Scientist: The target is a DUF86 domain-containing protein from Rhizobiaceae: MARDATPALADILEAIELIEKALANKSRDEFQQDQILKLAIQRAIEIISEASKHIPSELLQHAPEIPWRSIRAIGNILRHEYHHIADDVIWDLTQHDLPPLKAAVLTLQKITLNK

The starting minibinder is: LEELLAEMPDESEEEKEKLRQVRDPSDVIDIGMVELERQLKAKGLDPDDPEDDAEVRRVARRVLKQAVAFKRALEAAQQ

Backbone model:
């Protein structure tokens, strides 16, 4: 039976690419000073978090290096704890966690499409 | 910094050792994300399950708040 992970993987990739474009040539200080940018990046990460919940667990086994449970949980934290931890968490996620996630999503897309 | 580690009784010794060795504060949040993964798995919590949602949020809040506090303390120590 075919798994329907294609829309979720596409949503994650599109959100990552949006973040990359929005933060291109931006420093941490520029990010912290721009309230509209912070809200846009937070929303994109929430989209990533929600979409990751729709990837079947057997597909996730092909990218075991990614902390998928944590990624699935992060959207709820950002909605509830925004002002206390969100800037630190959001910036570091964009710089350190999203690049490996993007590579993993591209790999999972290839697996799904080659079926 | 050891004082903050002592306030983390539920965190793994593996996470604490990673935190003792970290030199770049920007790596602390990634360490916290890995520990969150471990704790959710150990407690059998599923972020996809609405019945687990409240406990997932509680665990995630605690782990990430502790990681942010450690990151900020590390940054201050390096000033």
């Amino acid at each position: 039976m075919a798994r329907d992970a294609t829309p979720a993987l596409a949503d994650i990739l599109e959100a990552i690419e949006l973040i990359e474009k929005a933060l291109a040539n931006k420093s941490r200080d520029e990010f912290q000073q721009d309230q509209i940018l912070k809200l846009a990046i937070q929303r994109a990460i929430e989209i990533i978090s929600e979409a990751s919940k729709h990837i079947p667990s057997e597909l996730l086994q092909h990218a075991p290096e990614i902390p998928w449970r944590s990624i699935r949980a992060i959207g709820n934290i950002l909605r509830h704890e925004y002002h206390h931890i969100a800037d630190d968490v959001i910036w570091d996620l964009t710089q350190h966690d999203l690049p490996p996630l993007k590579a993993a999503v591209l790999t999972l897309q290839k697996i799904t499409l080659n079926k | 910094l050891e004082e903050l580690l002592a306030e983390m009784p539920d965190e793994s010794e593996e996470e604490k050792e990673k935190l003792r060795q970290v030199r770049d504060p920007s790596d602390v949040i990634d360490i916290g994300m890995v520990e969150l993964e471990r704790q959710l798995k150990a407690k059998g919590l599923d972020p996809d399950d609405p019945e687990d949602d409240a406990e997932v949020r509680r665990v995630a809040r605690r782990v990430l708040k502790q990681a942010v506090a450690f990151k900020r303390a590390l940054e201050a120590a390096q000033q």

Colleague: All the structures and binding effects here come from computation rather than measurement.

Scientist: What's the binding verdict on swapping L40E and L64Y into the starting binder?

Colleague: Unfavorable: much weaker predicted binding. Binder Leu40, in helix 3, rests against target Arg69, while binder Leu64, in helix 4, grazes target Ile74, Ile77 and Ile85. The variant has no reliable placement on the target, so either the added charge or the bulky ring could be responsible. The template, meaning the best design so far, remains the start.

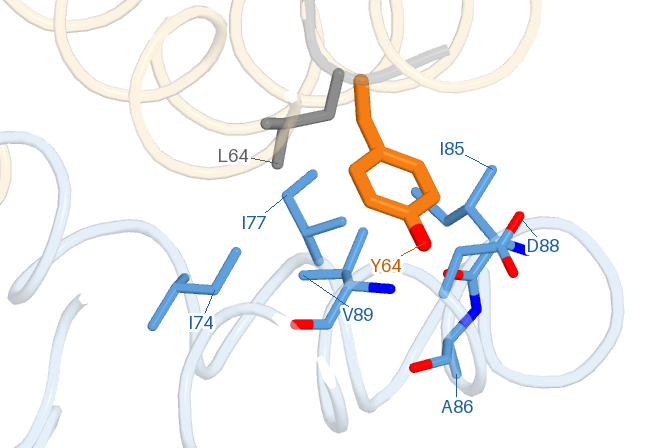
L64Y overlaid on the earlier pose, with the old side chain gray, the new one orange, and target residues including Ile74, Ile77 and Ile85 blue. In every panel, a dashed line is a polar contact in that particular model; the description keeps to bonds found in a majority of the models.

Scientist: Rate S26N with K41G: helps, hurts, or neutral?

Colleague: Hurts, by prediction. In the template's helix 3, Ser26 hydrogen-bonds to target His96 and Lys41 lies against target Arg69. Glycine removes a side chain and can loosen a helix, but the variant's position is too uncertain to trace the loss to either swap.

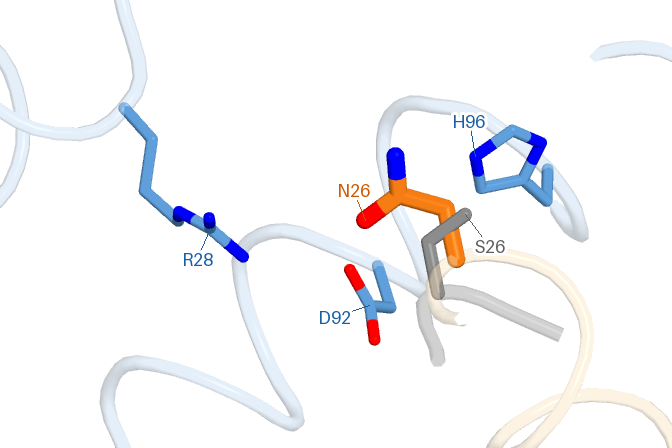
S26N beside target Arg28, Asp92 and His96.

Scientist: Is binding to the target diminished in the E37D variant?

Colleague: No; predicted binding is greatly enhanced, and this becomes the template. Like the glutamate before it, binder Asp37 in helix 3 touches target Pro67, forms a salt bridge with Arg69 and hydrogen-bonds to that arginine's backbone. A bond to the backbone of target Ser70 disappears, while binder Met33 gains contact with target Ile74. Aspartate carries the same charge on a shorter side chain, which may let the helix settle more snugly.

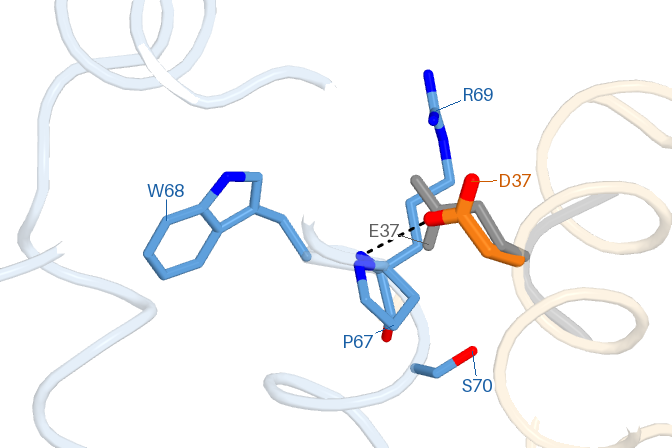
E37D with target Pro67, Trp68, Arg69 and Ser70.

Scientist: What's the likely effect of K41Y and D53N?

Colleague: Likely a loss in binding. Binder Tyr41 leans on target Arg69 as the lysine did. In helix 4, binder Asp53 brushes target Asn76, whereas asparagine finds no lasting partner. Binder Ser26 also loses its backbone bond to target His96. These small shifts don't clearly explain the loss.

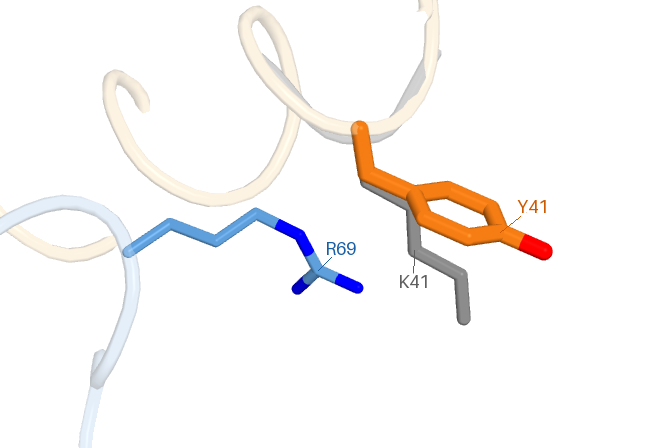
K41Y next to target Arg69.

Scientist: Predict the outcome of S26E plus D30S on complex formation.

Colleague: They are predicted to leave it about the same. Binder Glu26 gains a salt bridge to target Arg28 but approaches the target's negative Asp92, and binder Glu75 loses its own bridge to that arginine. Binder Ser30, in helix 3, removes a negative charge beside target Asp97. The gains and costs may cancel.

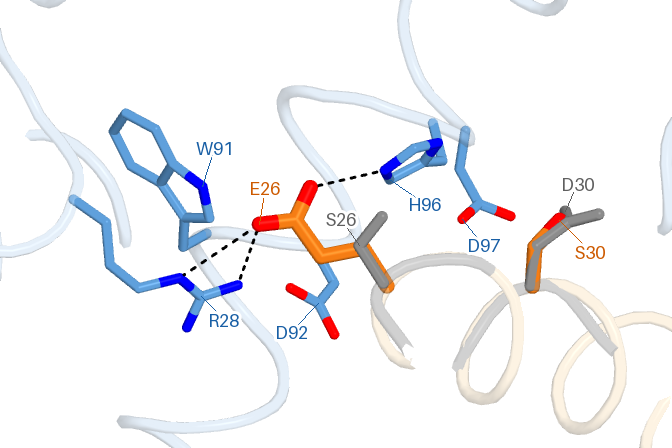
S26E and D30S near target Arg28, Asp92, His96 and Asp97.

Scientist: How would D30K and A60F change the interaction?

Colleague: They likely wouldn't change it. Binder Lys30 replaces the acid facing target Asp97 and touches both it and His96, without a salt bridge. In helix 4, binder Phe60 reaches target Ala73 and Ile74 as well as Ile77, the alanine's partner. However, binder Met33 loses target Ile74, so the ring may just trade one contact for another.

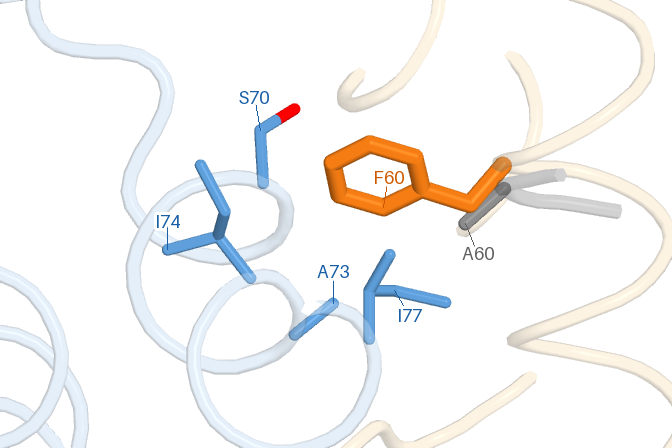
A60F among target Ser70, Ala73, Ile74 and Ile77.

Scientist: What's the verdict on R61E with K71E?

Colleague: Unfavorable: far weaker computed binding. In the template's helix 4, Arg61 pairs with target Glu81 and Lys71 with target Asp92. Reversing both charges puts acids beside acids. Binder Glu71 does pair with target Arg28, but that apparently cannot offset the lost bridges and added repulsion.

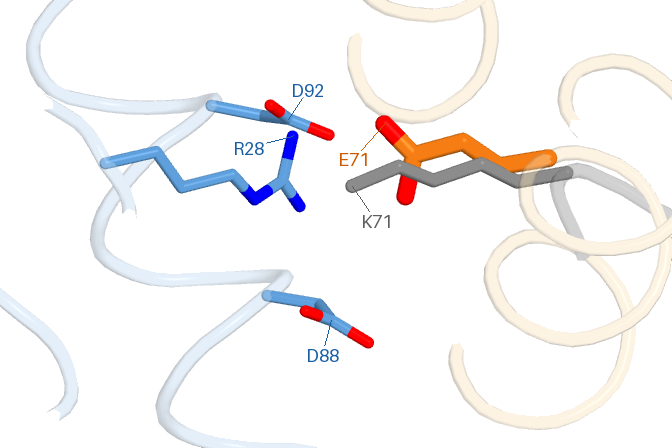
K71E with target Arg28, Asp88 and Asp92.

Scientist: Does M33N with A60I help, hurt, or do neither?

Colleague: It hurts predicted binding badly. Binder Met33, in helix 3, nestles against target Ser70, Ile74 and Leu93, and binder Ala60 meets target Ile77. Short, polar asparagine may fail to cover that largely oily patch, or isoleucine may fit awkwardly. No dependable arrangement of the complex emerges to settle which.

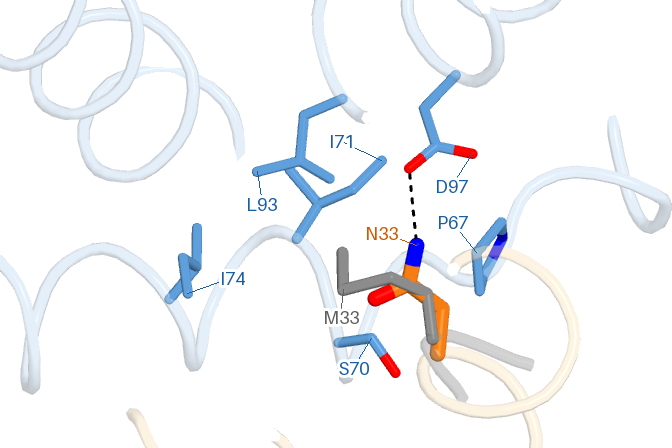
M33N with target residues including Ser70, Ile74 and Leu93.

Scientist: Is binding diminished with S26E and D27R?

Colleague: No, modelled binding is essentially unchanged. Binder Arg27, in helix 3, lies against target His96, which the aspartate only skimmed. Binder Glu26 hydrogen-bonds to target Trp91 and His96, but again sits near target Asp92 and takes target Arg28 from binder Glu75. This looks like another even exchange.

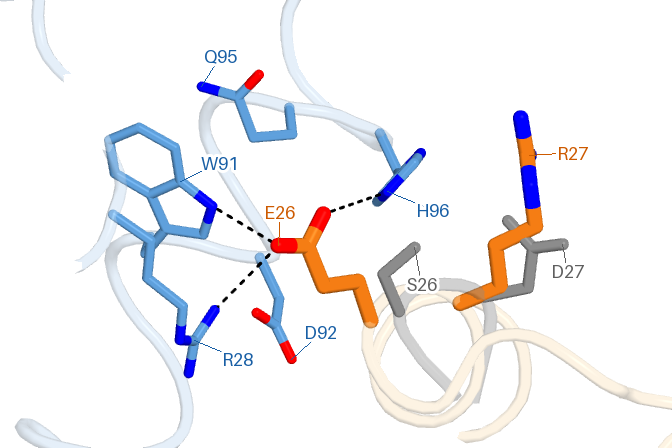
S26E and D27R near target Arg28, Trp91, Asp92 and His96.

Scientist: What's the likely effect of L40S and R61M?

Colleague: Likely a large loss in binding. Serine offers much less surface than binder Leu40 for resting on target Arg69, and uncharged methionine cannot replace binder Arg61's salt bridge to target Glu81. Either could matter, though the variant cannot be placed with any certainty.

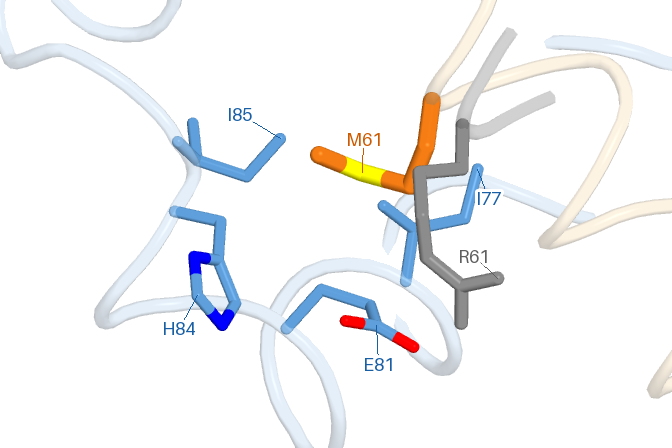
R61M beside target Ile77, Glu81, His84 and Ile85.

Scientist: Predict how D30S with A60G affects complex formation.

Colleague: Complex formation is predicted to be favored, so both swaps join E37D in the template. Binder Ser30 hydrogen-bonds to target Asp97, where two acids previously faced each other. Binder Gly60 retains only a faint touch on target Ile77. Relief of repulsion is plausible, but removing Asp30 brought no net gain alongside other swaps, so serine cannot take sole credit.

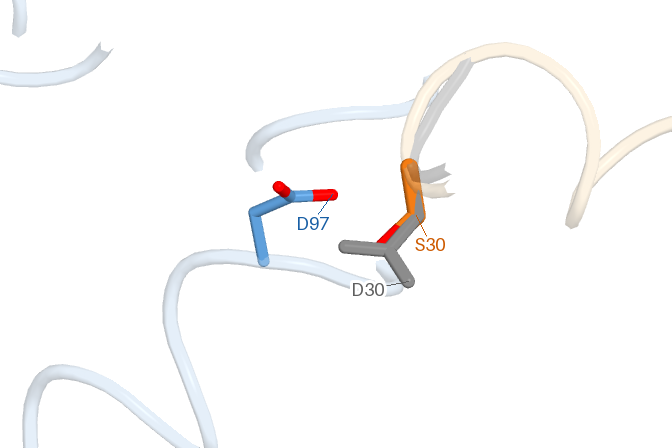
D30S next to target Asp97.

Scientist: How would L36N and R57D change the interaction?

Colleague: They would be expected to weaken it. Binder Leu36, in helix 3, exchanges packing against target Ser70 for a hydrogen bond. Binder Arg57, in helix 4, stretches across target Asn76, Ile77 and His80, whereas aspartate only bonds to the histidine. Binder Asp53 also loses its bond to target Asn76. The new hydrogen bonds probably don't repay the lost coverage.

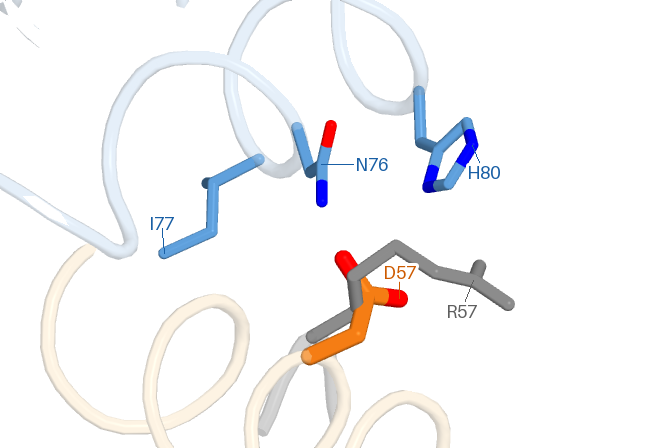
R57D with target Asn76, Ile77 and His80.

Scientist: What's the binding verdict on I29E plus R72I?

Colleague: Unfavorable: a steep drop in predicted binding. Binder Ile29, in helix 3, sits against target Val89 and Asp92. Glutamate leaves them for target His96, perhaps because an acid suits neither a hydrophobic neighbor nor another acid, and binder Ser26 loses that histidine. Replacing binder Arg72 in helix 4 also removes a salt bridge to target Asp88.

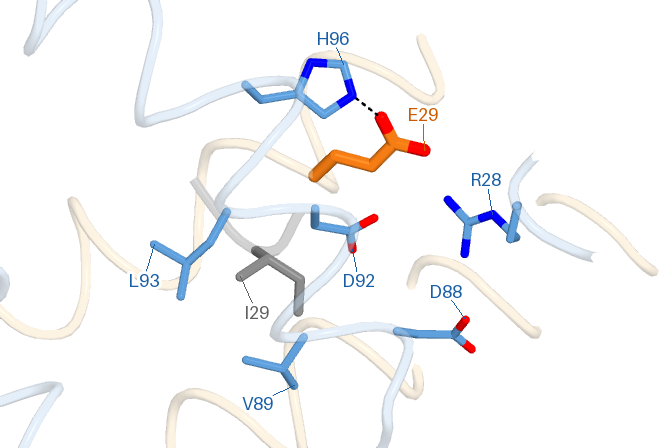
I29E with target residues including Val89, Asp92 and His96.

Scientist: Rate E11W with D27R: helps, hurts, or neutral?

Colleague: Helps, according to the prediction, and both enter the template. Binder position 11, in a loop, has no persistent target contact before or after. Binder Arg27 lies against target His96 more fully than aspartate did, and binder Lys71 and Glu75 regain bridges to target Asp88 and Arg28, respectively. Arginine offers the more direct explanation, but it was neutral alongside S26E, and an indirect effect of tryptophan remains possible.

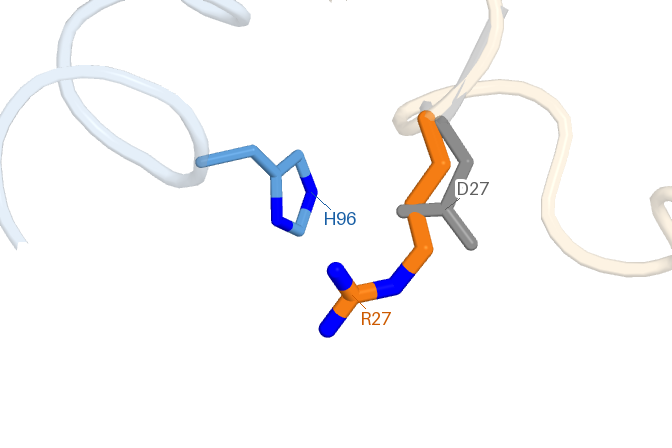
D27R beside target His96.

Scientist: Is binding diminished in the variant with L64F and K71R?

Colleague: No, it is predicted to stay about level. Binder Phe64 presses against target Ile74, Ile77 and Val89, which leucine hardly reached, but binder Met33 loses target Ile74. Binder Arg71 keeps the lysine's bridge to target Asp92 and drops the one to Asp88. Extra packing may be offset by those losses.

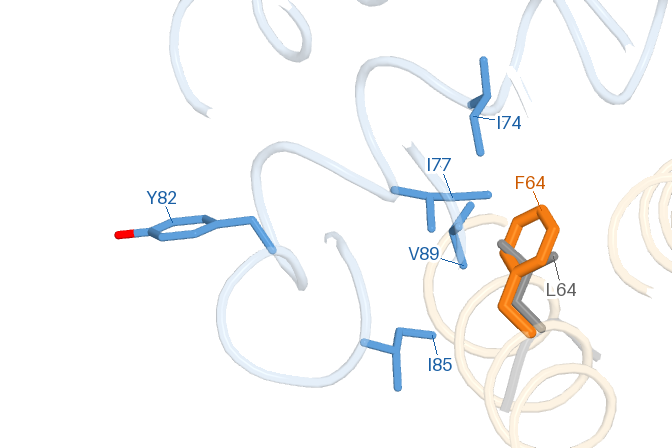
L64F among target Ile74, Ile77, Tyr82, Ile85 and Val89.

Scientist: What's the likely effect of L40Q alone?

Colleague: Likely no real change, so the template keeps leucine. Binder Gln40 still lies along target Arg69 and adds a hydrogen bond to its backbone. This suggests that a polar side chain is acceptable here if it preserves the packing.

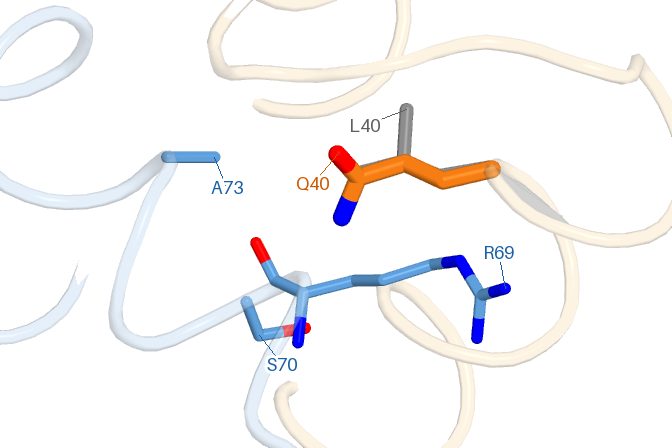
L40Q with target Arg69, Ser70 and Ala73.

Scientist: Predict the outcome of L1M and S26E on complex formation.

Colleague: They are predicted to leave it largely unaffected. The binder's first residue has no stable target contact in either form. Binder Glu26 bonds to target His96 as serine did and adds target Trp91, but its closeness to target Asp92 may erase any benefit.

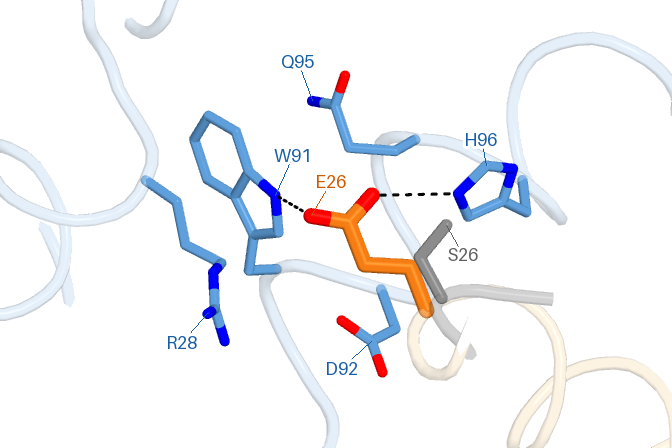
S26E near target Arg28, Trp91, Asp92 and His96.

Scientist: How would I29K with L64F change the interaction?

Colleague: It would weaken it, by prediction. Binder Lys29 forms salt bridges to target Asp88 and Asp92 but gives up isoleucine's contact with target Leu93, while binder Arg72 loses its bridge to target Asp88. Binder Phe64 again takes target Ile74 from binder Met33. Because L64F was tolerated alongside K71R, suspicion falls on the lysine, although it isn't tested alone.

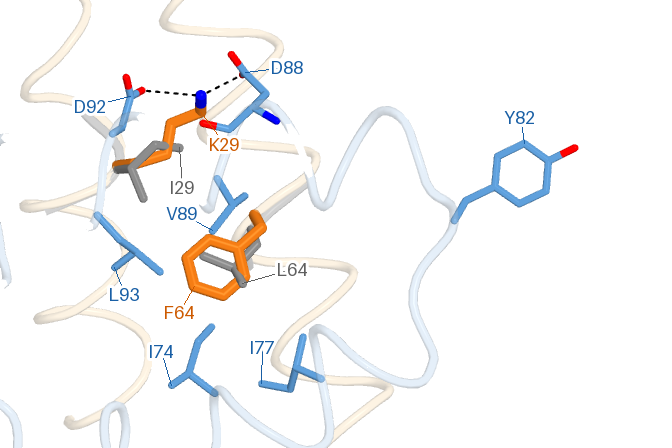
I29K and L64F with target residues including Ile74, Asp88, Val89, Asp92 and Leu93.

Scientist: Which design ranks best overall?

Colleague: The template carrying E11W, D27R, D30S, E37D and A60G, with a confidently modelled interface and predicted binding far better than the start's: LEELLAEMPDWSEEEKEKLRQVRDPSRVISIGMVELDRQLKAKGLDPDDPEDDAEVRRVGRRVLKQAVAFKRALEAAQQ

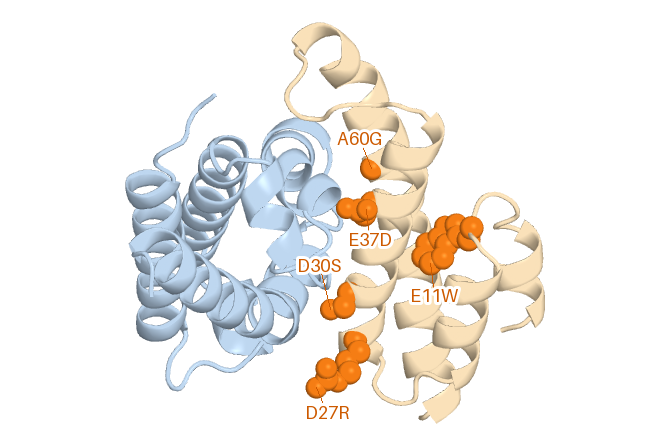
The whole final complex, with the target pale blue, the binder pale orange, and side chains that differ from the start as orange spheres.

Scientist: So what does this target want from a binder?

Colleague: The predictions favor an interface carried by helices 3 and 4. On binder helix 3, the clearest preference is the short acid Asp37 against target Arg69, the only gain isolated by a single swap. They also favor hydrophobic Ile29 and Met33 over target Val89, Leu93 and Ile74, and leucine or glutamine at binder position 40. Paired swaps support small, polar Ser30 facing target Asp97, and Arg27 joining Ser26 at target His96.

On binder helix 4, they favor long, positive side chains: Arg57 across target Asn76, Ile77 and His80, Arg61 at target Glu81, and Lys71 and Arg72 at the target's Asp88 and Asp92 patch.

With the caution that these swaps came in pairs, the predictions argue against charging binder position 29, making 33 short and polar, or removing those positive residues. Aromatic rings at 60 or 64 and glutamate at 26 add contacts without a predicted gain, so weigh each new contact against what it displaces.